User: How can a nanobody grip a mostly helical surface where greasy side chains lie among acidic ones? The target is a YlxR domain-containing protein from Peptococcus.

Target sequence: MSKKVPVRTCLACGEKFPKRDLMRIVRTPEGDFHLDPSGKMQGRGAYLCKQSTCLANSVLRKRLQASFKTSVDDDQFAHLLEEVSAYVDQQ

Starting nanobody: QVQLQQSGGGLVQAGGSLRLSCAASGRTGIFFVMGWFRQAPGKEREFVGGINLALDRPTYADSVRGRFTISRDDAKATVYLQMNSLKPEDTAVYYCATSNKVYADWSDQQAFIWGQGTQVTVSS

Computed backbone of the complex, before any changes:
């Protein structure tokens, strides 16, 4: 059949996955980063696969900064990763 | 379950170099820190150095600062300990350790998953 599942690129590894297999990250107007599990938060989203090599990848912070065109300090990045870790642990 | 596979130990003359590897395998959990400890016979296990993989930030014990360097290969889920200017007092079994906490407490050794150890022997 010609039906196609939406795919997105993982921010860290650059590989393509079905959208529902990825975690969506959104930046708030206040400049904070959060997971968007429902996919319904407004704004630009970036996507990240659940592989541990992607979540601990040294390129991830740089790619996040490029994708959202902003600097990301240690606390912002660590907070996002703690949220991601909690989410993955609950799955 | 994460499992750690260590390699790279051996015998070397003082002043020489070795590179230890610690590769993570298994498909569950996220680990954000990787570190090395060492234990000489009759002594307690001591911290050598570690890296916060999330923040890309290494930390070293004073006894190895300037001689040992930690690097990473994210595609292979592997962290390396490059040991230069080795001294006989560096002789020990080296253990790698990992944790799923972004901010690890290296003094809380029970919070880590441990590799099996690799022998490093430095002859004078």
């Amino acid at each position: 059949m010609s039906k196609k599942v939406p795919v997105r690129t993982c921010l860290a590894c650059g590989e393509k996955f079905p959208k529902r297999d990825l975690m969506r990250i959104v930046r708030t107007p206040e400049g904070d980063f959060h997971l968007d599990p429902s996919g319904k938060m407004q704004g630009r989203g970036a996507y990240l696969c659940k592989q541990s090599t992607c979540l601990a990848n040294s390129v991830l912070r740089k790619r996040l900064q490029a994708s959202f065109k902003t600097s990301v300090d240690d606390d912002q990045f660590a907070h996002l990763l703690e949220e991601v870790s909690a989410y993955v642990d609950q799955q | 379950q994460v499992q750690l596979q260590q390699s790279g130990g051996g015998l070397v003359q003082a002043g020489g170099s070795l590179r230890l590897s610690c590769a993570a395998s298994g498909r569950t959990g996220i680990f954000f820190v990787m570190g090395w400890f060492r234990q000489a016979p009759g002594k307690e296990r001591e911290f050598v150095g570690g890296i916060n993989l999330a923040l890309d930030r290494p930390t070293y014990a004073d006894s190895v600062r300037g001689r040992f360097t930690i690097s990473r290969d994210d595609a292979k889920a592997t962290v390396y300990l490059q040991m230069n200017s080795l001294k006989p007092e560096d002789t020990a079994v080296y253990y790698c350790a990992t944790s799923n906490k972004v901010y690890a407490d290296w003094s809380d050794q029970q919070a880590f998953i441990w590799g099996q150890g690799t022998q490093v022997t430095v002859s004078s």

Model: It has to cover nonpolar patches while leaving nearby charges with water or a partner. All structures and outcomes here are computed, and none comes from an assay. Numbering is sequential along each chain, with no antibody scheme. Each candidate is compared with the template, the best design so far.

User: Is I30V+K101R+Y103R a tighter or a looser binder than the starting design?

Model: Tighter, by prediction, so it becomes the template. In CDR3, Y103 only rested against target A78; R103 keeps that contact and adds salt bridges to target D75 and E82. In CDR1, V30 holds target L55 and trades S85 and V88 for S52. Position 101 makes no steady contact either way. Charge pairing is a plausible cause, though no swap is isolated.

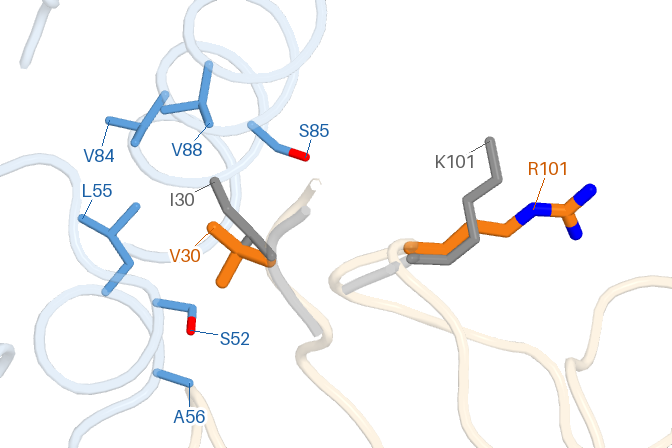
I30V and K101R near target S52, L55 and V88, with old side chains gray, new ones orange and target residues blue. Each close-up shows one of several predicted models, with close polar atoms joined by dashes; some don't hold up in repeat predictions, and the text doesn't count them.

User: Does V30R+F32Q give the target a stronger partner?

Model: No, a far weaker one is predicted, with no reliable pose. V30 lay against target S52 and L55, and F32 against target L81 and S85. Polar replacements probably suit this leucine-rich patch poorly. The template stays.

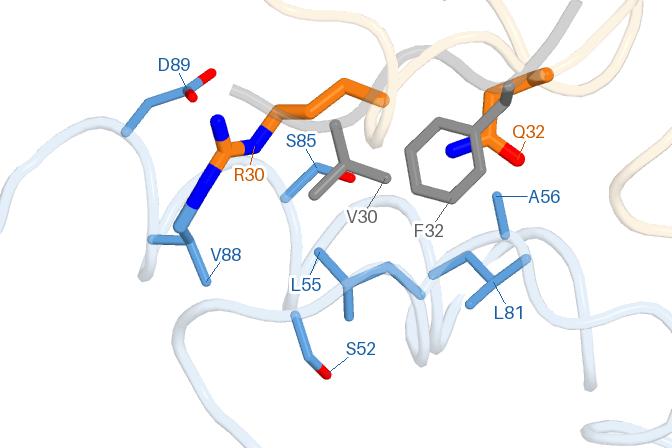
V30R and F32Q beside target S52, L55, L81 and S85.

User: Would L53I+A54L leave binding unaffected?

Model: No, predicted binding drops, and the swaps are discarded. Both CDR2 residues only grazed the target before. Now I53 packs against target A56, F77 and L81, while L54 meets target F77 and A78 and makes a backbone hydrogen bond to R61. However, binder R57 loses its salt bridge to target D74, and V30 shifts from target S52 to V88. The new packing may come at the cost of fit elsewhere.

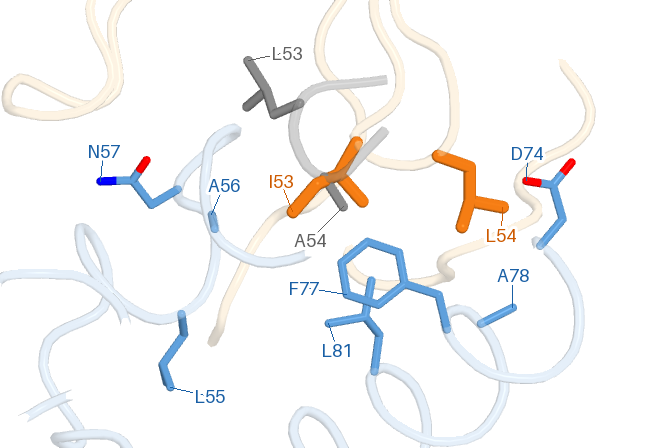
A54L and L53I near target A56, F77 and L81, with the old binder laid onto the new pose.

User: Does A54I bind less or more avidly than the template?

Model: Far less avidly in the prediction, which finds no dependable pose, so alanine stays. A54 lightly touched target A56, F77 and L81. Both larger residues tried here appear in weaker candidates, suggesting limited room, and isoleucine's branch next to the backbone may be especially awkward.

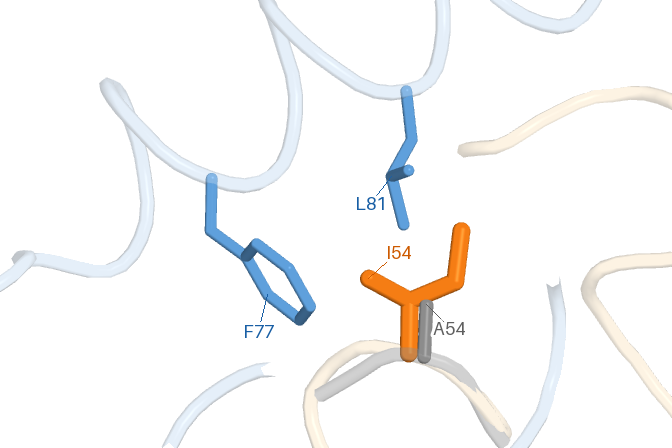
A54I beside target F77 and L81.

User: Following T28N+A104L, how does the binder compare?

Model: It is predicted to bind better, and both swaps carry forward. N28 in CDR1 brushes target V88, where threonine had no steady contact, and position 104 in CDR3 has none before or after. Binder V30 moves from target S52 to V88, F32 gains target L55, and L53 gains target A56. The benefit may be indirect, through loop positioning.

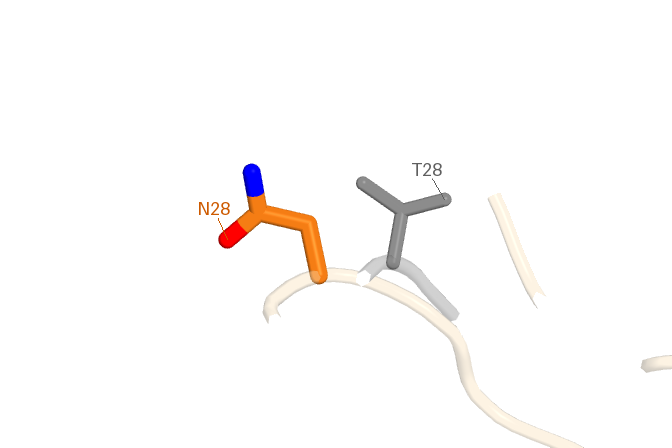
T28N, with no target residue close enough to draw.

User: Is F31L+F32L tighter or looser?

Model: Much looser, as modelled, and without a trustworthy pose. F31 leaned on target S52, and F32 on target L55 and L81. Leucine keeps the greasiness but lacks a ring's broad face, which may matter at either position. The template is unchanged.

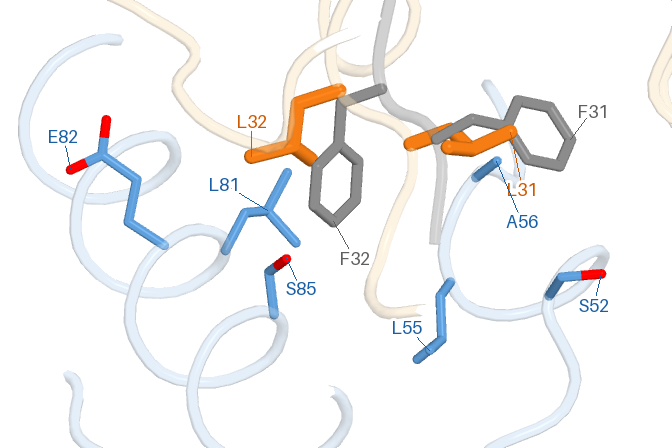
F32L and F31L near target S52, L55 and L81.

User: Does N100K+V102R+R103Y make a stronger partner?

Model: No, a much weaker one is expected, with no convincing pose, so it is set aside. N100 hydrogen-bonded to target D89 and, through backbone, to S85. V102 sat against target A78, L81 and E82, and R103 paired with target D75 and E82. Adding positive charge near acids apparently cannot compensate for disturbing all three CDR3 positions.

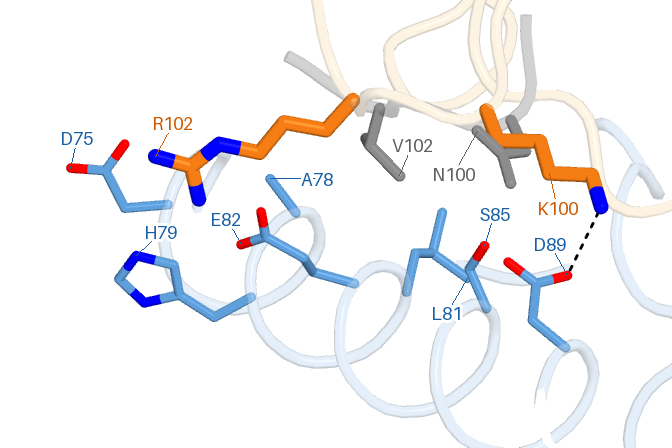
V102R and N100K near target A78, L81, E82, S85 and D89.

User: Would F32L alone leave binding unaffected?

Model: No, computed binding drops sharply, and phenylalanine stays. L32 still touches target L55 and L81, and new contacts form with target F77 and E82. But framework R72 and D74 of the binder lose contacts with the target's N57 and S58. The ring may seat the whole nanobody in a way leucine cannot. This swap could also account for the F31L+F32L result.

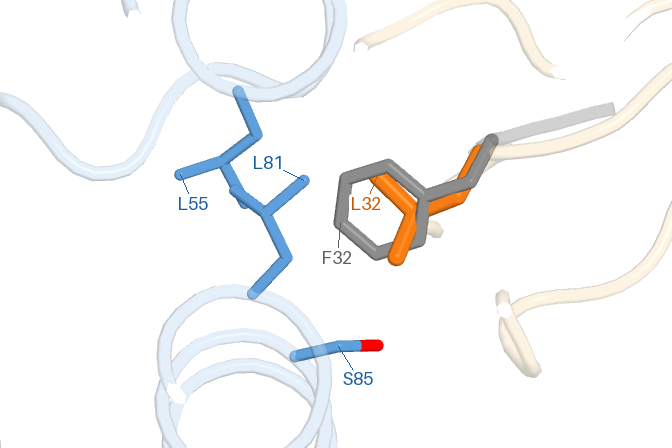
F32L beside target L55, L81 and S85.

User: Does L55I+R103S bind less or more avidly?

Model: Far less avidly, by prediction, and its pose is uncertain, so neither swap is kept. Binder L55 in CDR2 rested against target D74, while R103 bridged to target D75 and E82. Serine has neither arginine's charge nor its reach, a likely cost, though L55I may contribute.

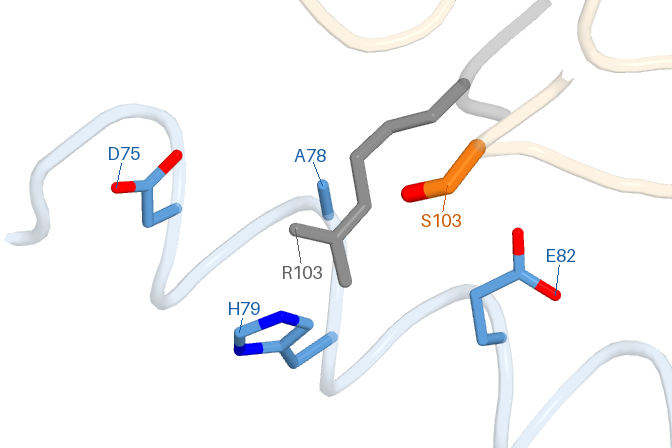
R103S near target D75, A78 and E82.

User: How does the binder compare after F31P?

Model: It binds better in the model and becomes the template. F31 packed against target S52, whereas P31 only skims target S52 and A56, and binder V30 moves from target V88 back to S52. The contacts don't explain the gain. Proline restricts the backbone, so it may steady CDR1.

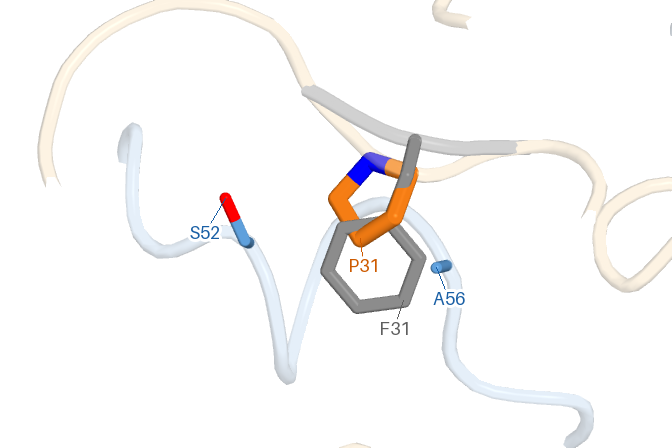
F31P beside target S52 and A56.

User: Is V33L+R57Y tighter or looser?

Model: Tighter, as computed, and both swaps are kept. Position 33 in CDR1 has no steady contact before or after, and Y57 in CDR2 gives up arginine's salt bridge to target D74 without replacing it. Meanwhile, R101 takes over the salt bridge to target E82 from R103, and both V102 and R103 gain backbone hydrogen bonds to E82. That network may outweigh the lost bridge.

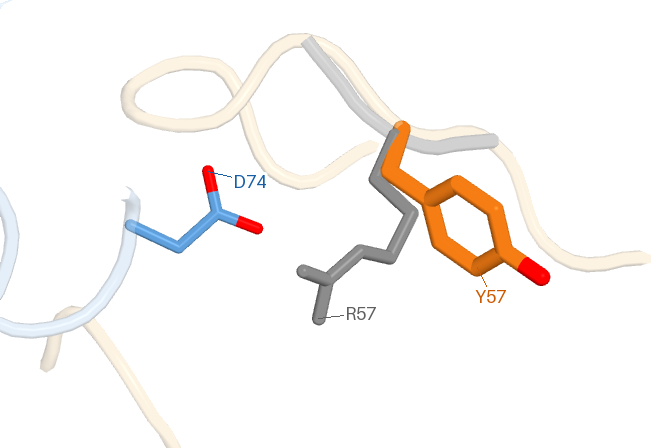
R57Y beside target D74.

User: Does G29Q+P31N+F32L give the target a stronger partner?

Model: No, the prediction is a far weaker one, and the template stands. Q29 adds a backbone hydrogen bond to target S52, which glycine only grazed, and N31 touches as lightly as proline did. But where F32 covered target L55, A56, L81 and S85, L32 retains only L81. CDR3 also loses bonds to target E82. F32L is the likeliest cause, given its effect alone.

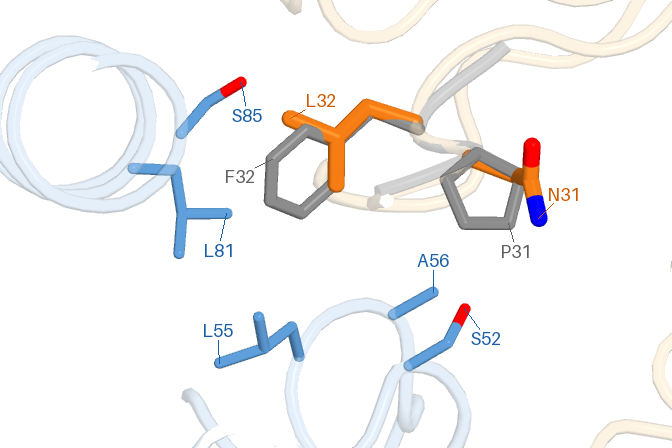
F32L and P31N near target S52, L55, A56, L81 and S85.

User: Is it true that G29F would leave binding unaffected?

Model: No, predicted binding rises, making this the template. Glycine skimmed target S52, V88 and D89, and phenylalanine merely skims the first two. Its neighbor N28, however, now packs against target V88 and Q91. The swap may work by shaping CDR1, since the ring itself touches so little.

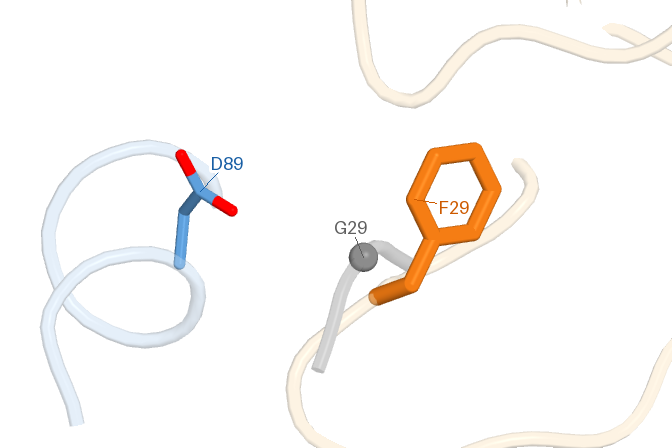
G29F near target D89.

User: Does N28Y+F32Y+R101T bind less or more avidly?

Model: Less avidly, as modelled, so it is dropped. Y28 still packs against target V88 and Q91 but lacks asparagine's hydrogen bond to the Q91 backbone. Y32 keeps phenylalanine's contacts and adds a hydrogen bond to the backbone of target L55. T101 loses the salt bridge to target E82, and the backbone bonds from V102 and R103 go too. That loss is a plausible cause; tyrosine's own effect at 32 is unresolved.

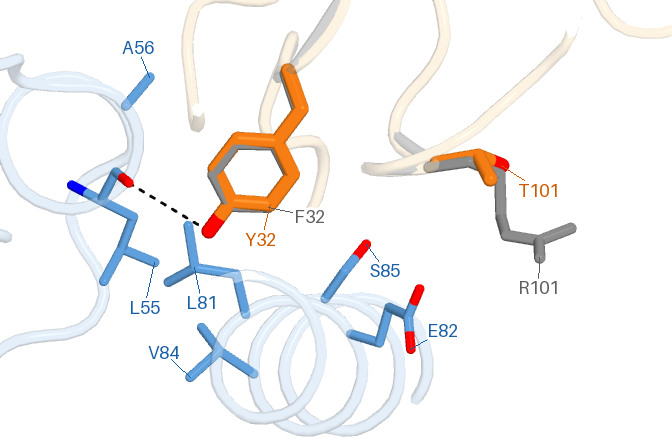
F32Y and R101T near target L55, A56, L81 and E82.

User: Following N28I+N100S, how does the binder compare?

Model: It is predicted to bind far worse, and both asparagines stay. I28 keeps target V88 but loses the packing and hydrogen bond with Q91. S100 preserves the backbone bond to target S85 and adds another hydrogen bond there. Losing Q91 may matter, but the contacts hardly explain so large a drop.

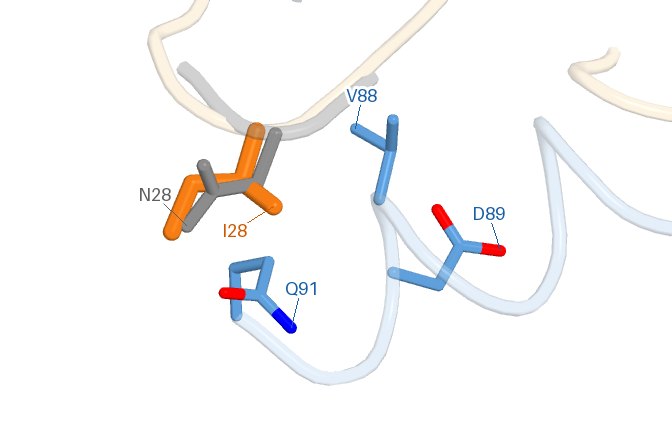
N28I near target V88, D89 and Q91.

User: Is L53I+L55I tighter or looser?

Model: Looser, by prediction, so the template remains. I53 packs against target A56, S58 and L81, where leucine only brushed A56, while I55 loses target D74. Binder P31, F32 and A54 gain contacts, but N28 loses its packing on target V88 and Q91, and F32 slips off target L55. Reshaping CDR2 may pull CDR1 out of place.

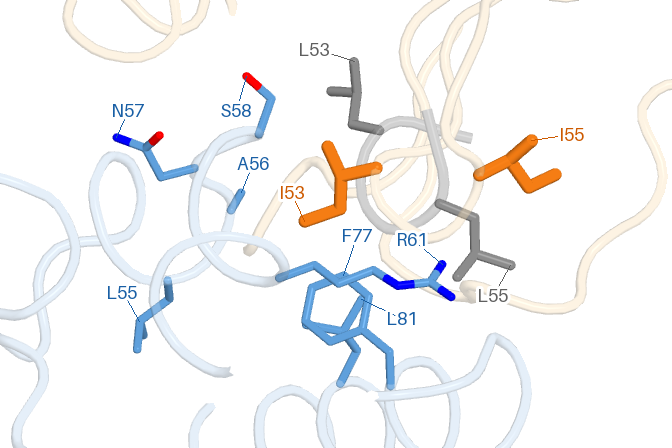
L53I and L55I near target A56, S58, F77 and L81.

User: Which design comes out best overall?

Model: The one carrying T28N+G29F+I30V+F31P+V33L+R57Y+K101R+Y103R+A104L. It is predicted to bind far better than the starting design, with a confidently modelled interface.

Final sequence: QVQLQQSGGGLVQAGGSLRLSCAASGRNFVPFLMGWFRQAPGKEREFVGGINLALDYPTYADSVRGRFTISRDDAKATVYLQMNSLKPEDTAVYYCATSNRVRLDWSDQQAFIWGQGTQVTVSS

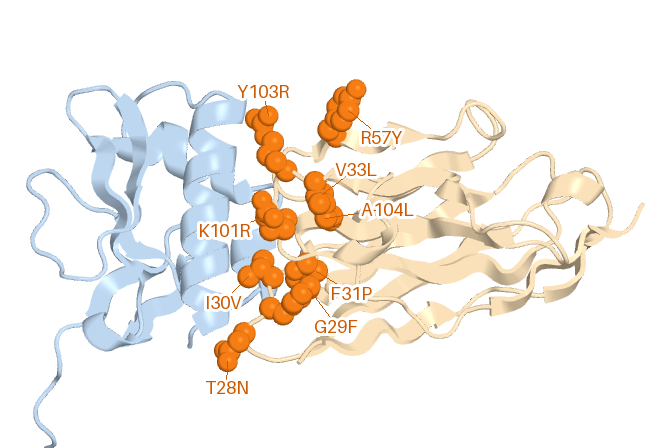
The whole final complex, with the target pale blue, the binder pale orange and side chains that differ from the start as orange spheres.

User: What does this target want from a binder?

Model: The predictions favor nonpolar cover for the target's L55, A56, L81 and V88, supplied by an aromatic F32 and compact V30 and V102. Beside that, they favor arginines at binder 101 and 103, pairing with target E82 and D75, with CDR3 backbone bonds to E82.

At the edges, binder N28 hydrogen-bonds to target Q91, N100 bonds to target S85, and framework R72 and D74 hold the target's A56, N57 and S58. Proline at binder 31 and phenylalanine at 29 each help despite little direct contact, perhaps by shaping the loop.

The clearest swaps to avoid are F32L and A54I, each strongly unfavorable alone. Polar residues at 30 and 32, isoleucine at 53 or 55, and replacing either CDR3 arginine or the asparagines at 28 and 100 also fare poorly, though only combinations support that. Extra contacts are no guarantee of better predicted binding, especially when established ones are lost.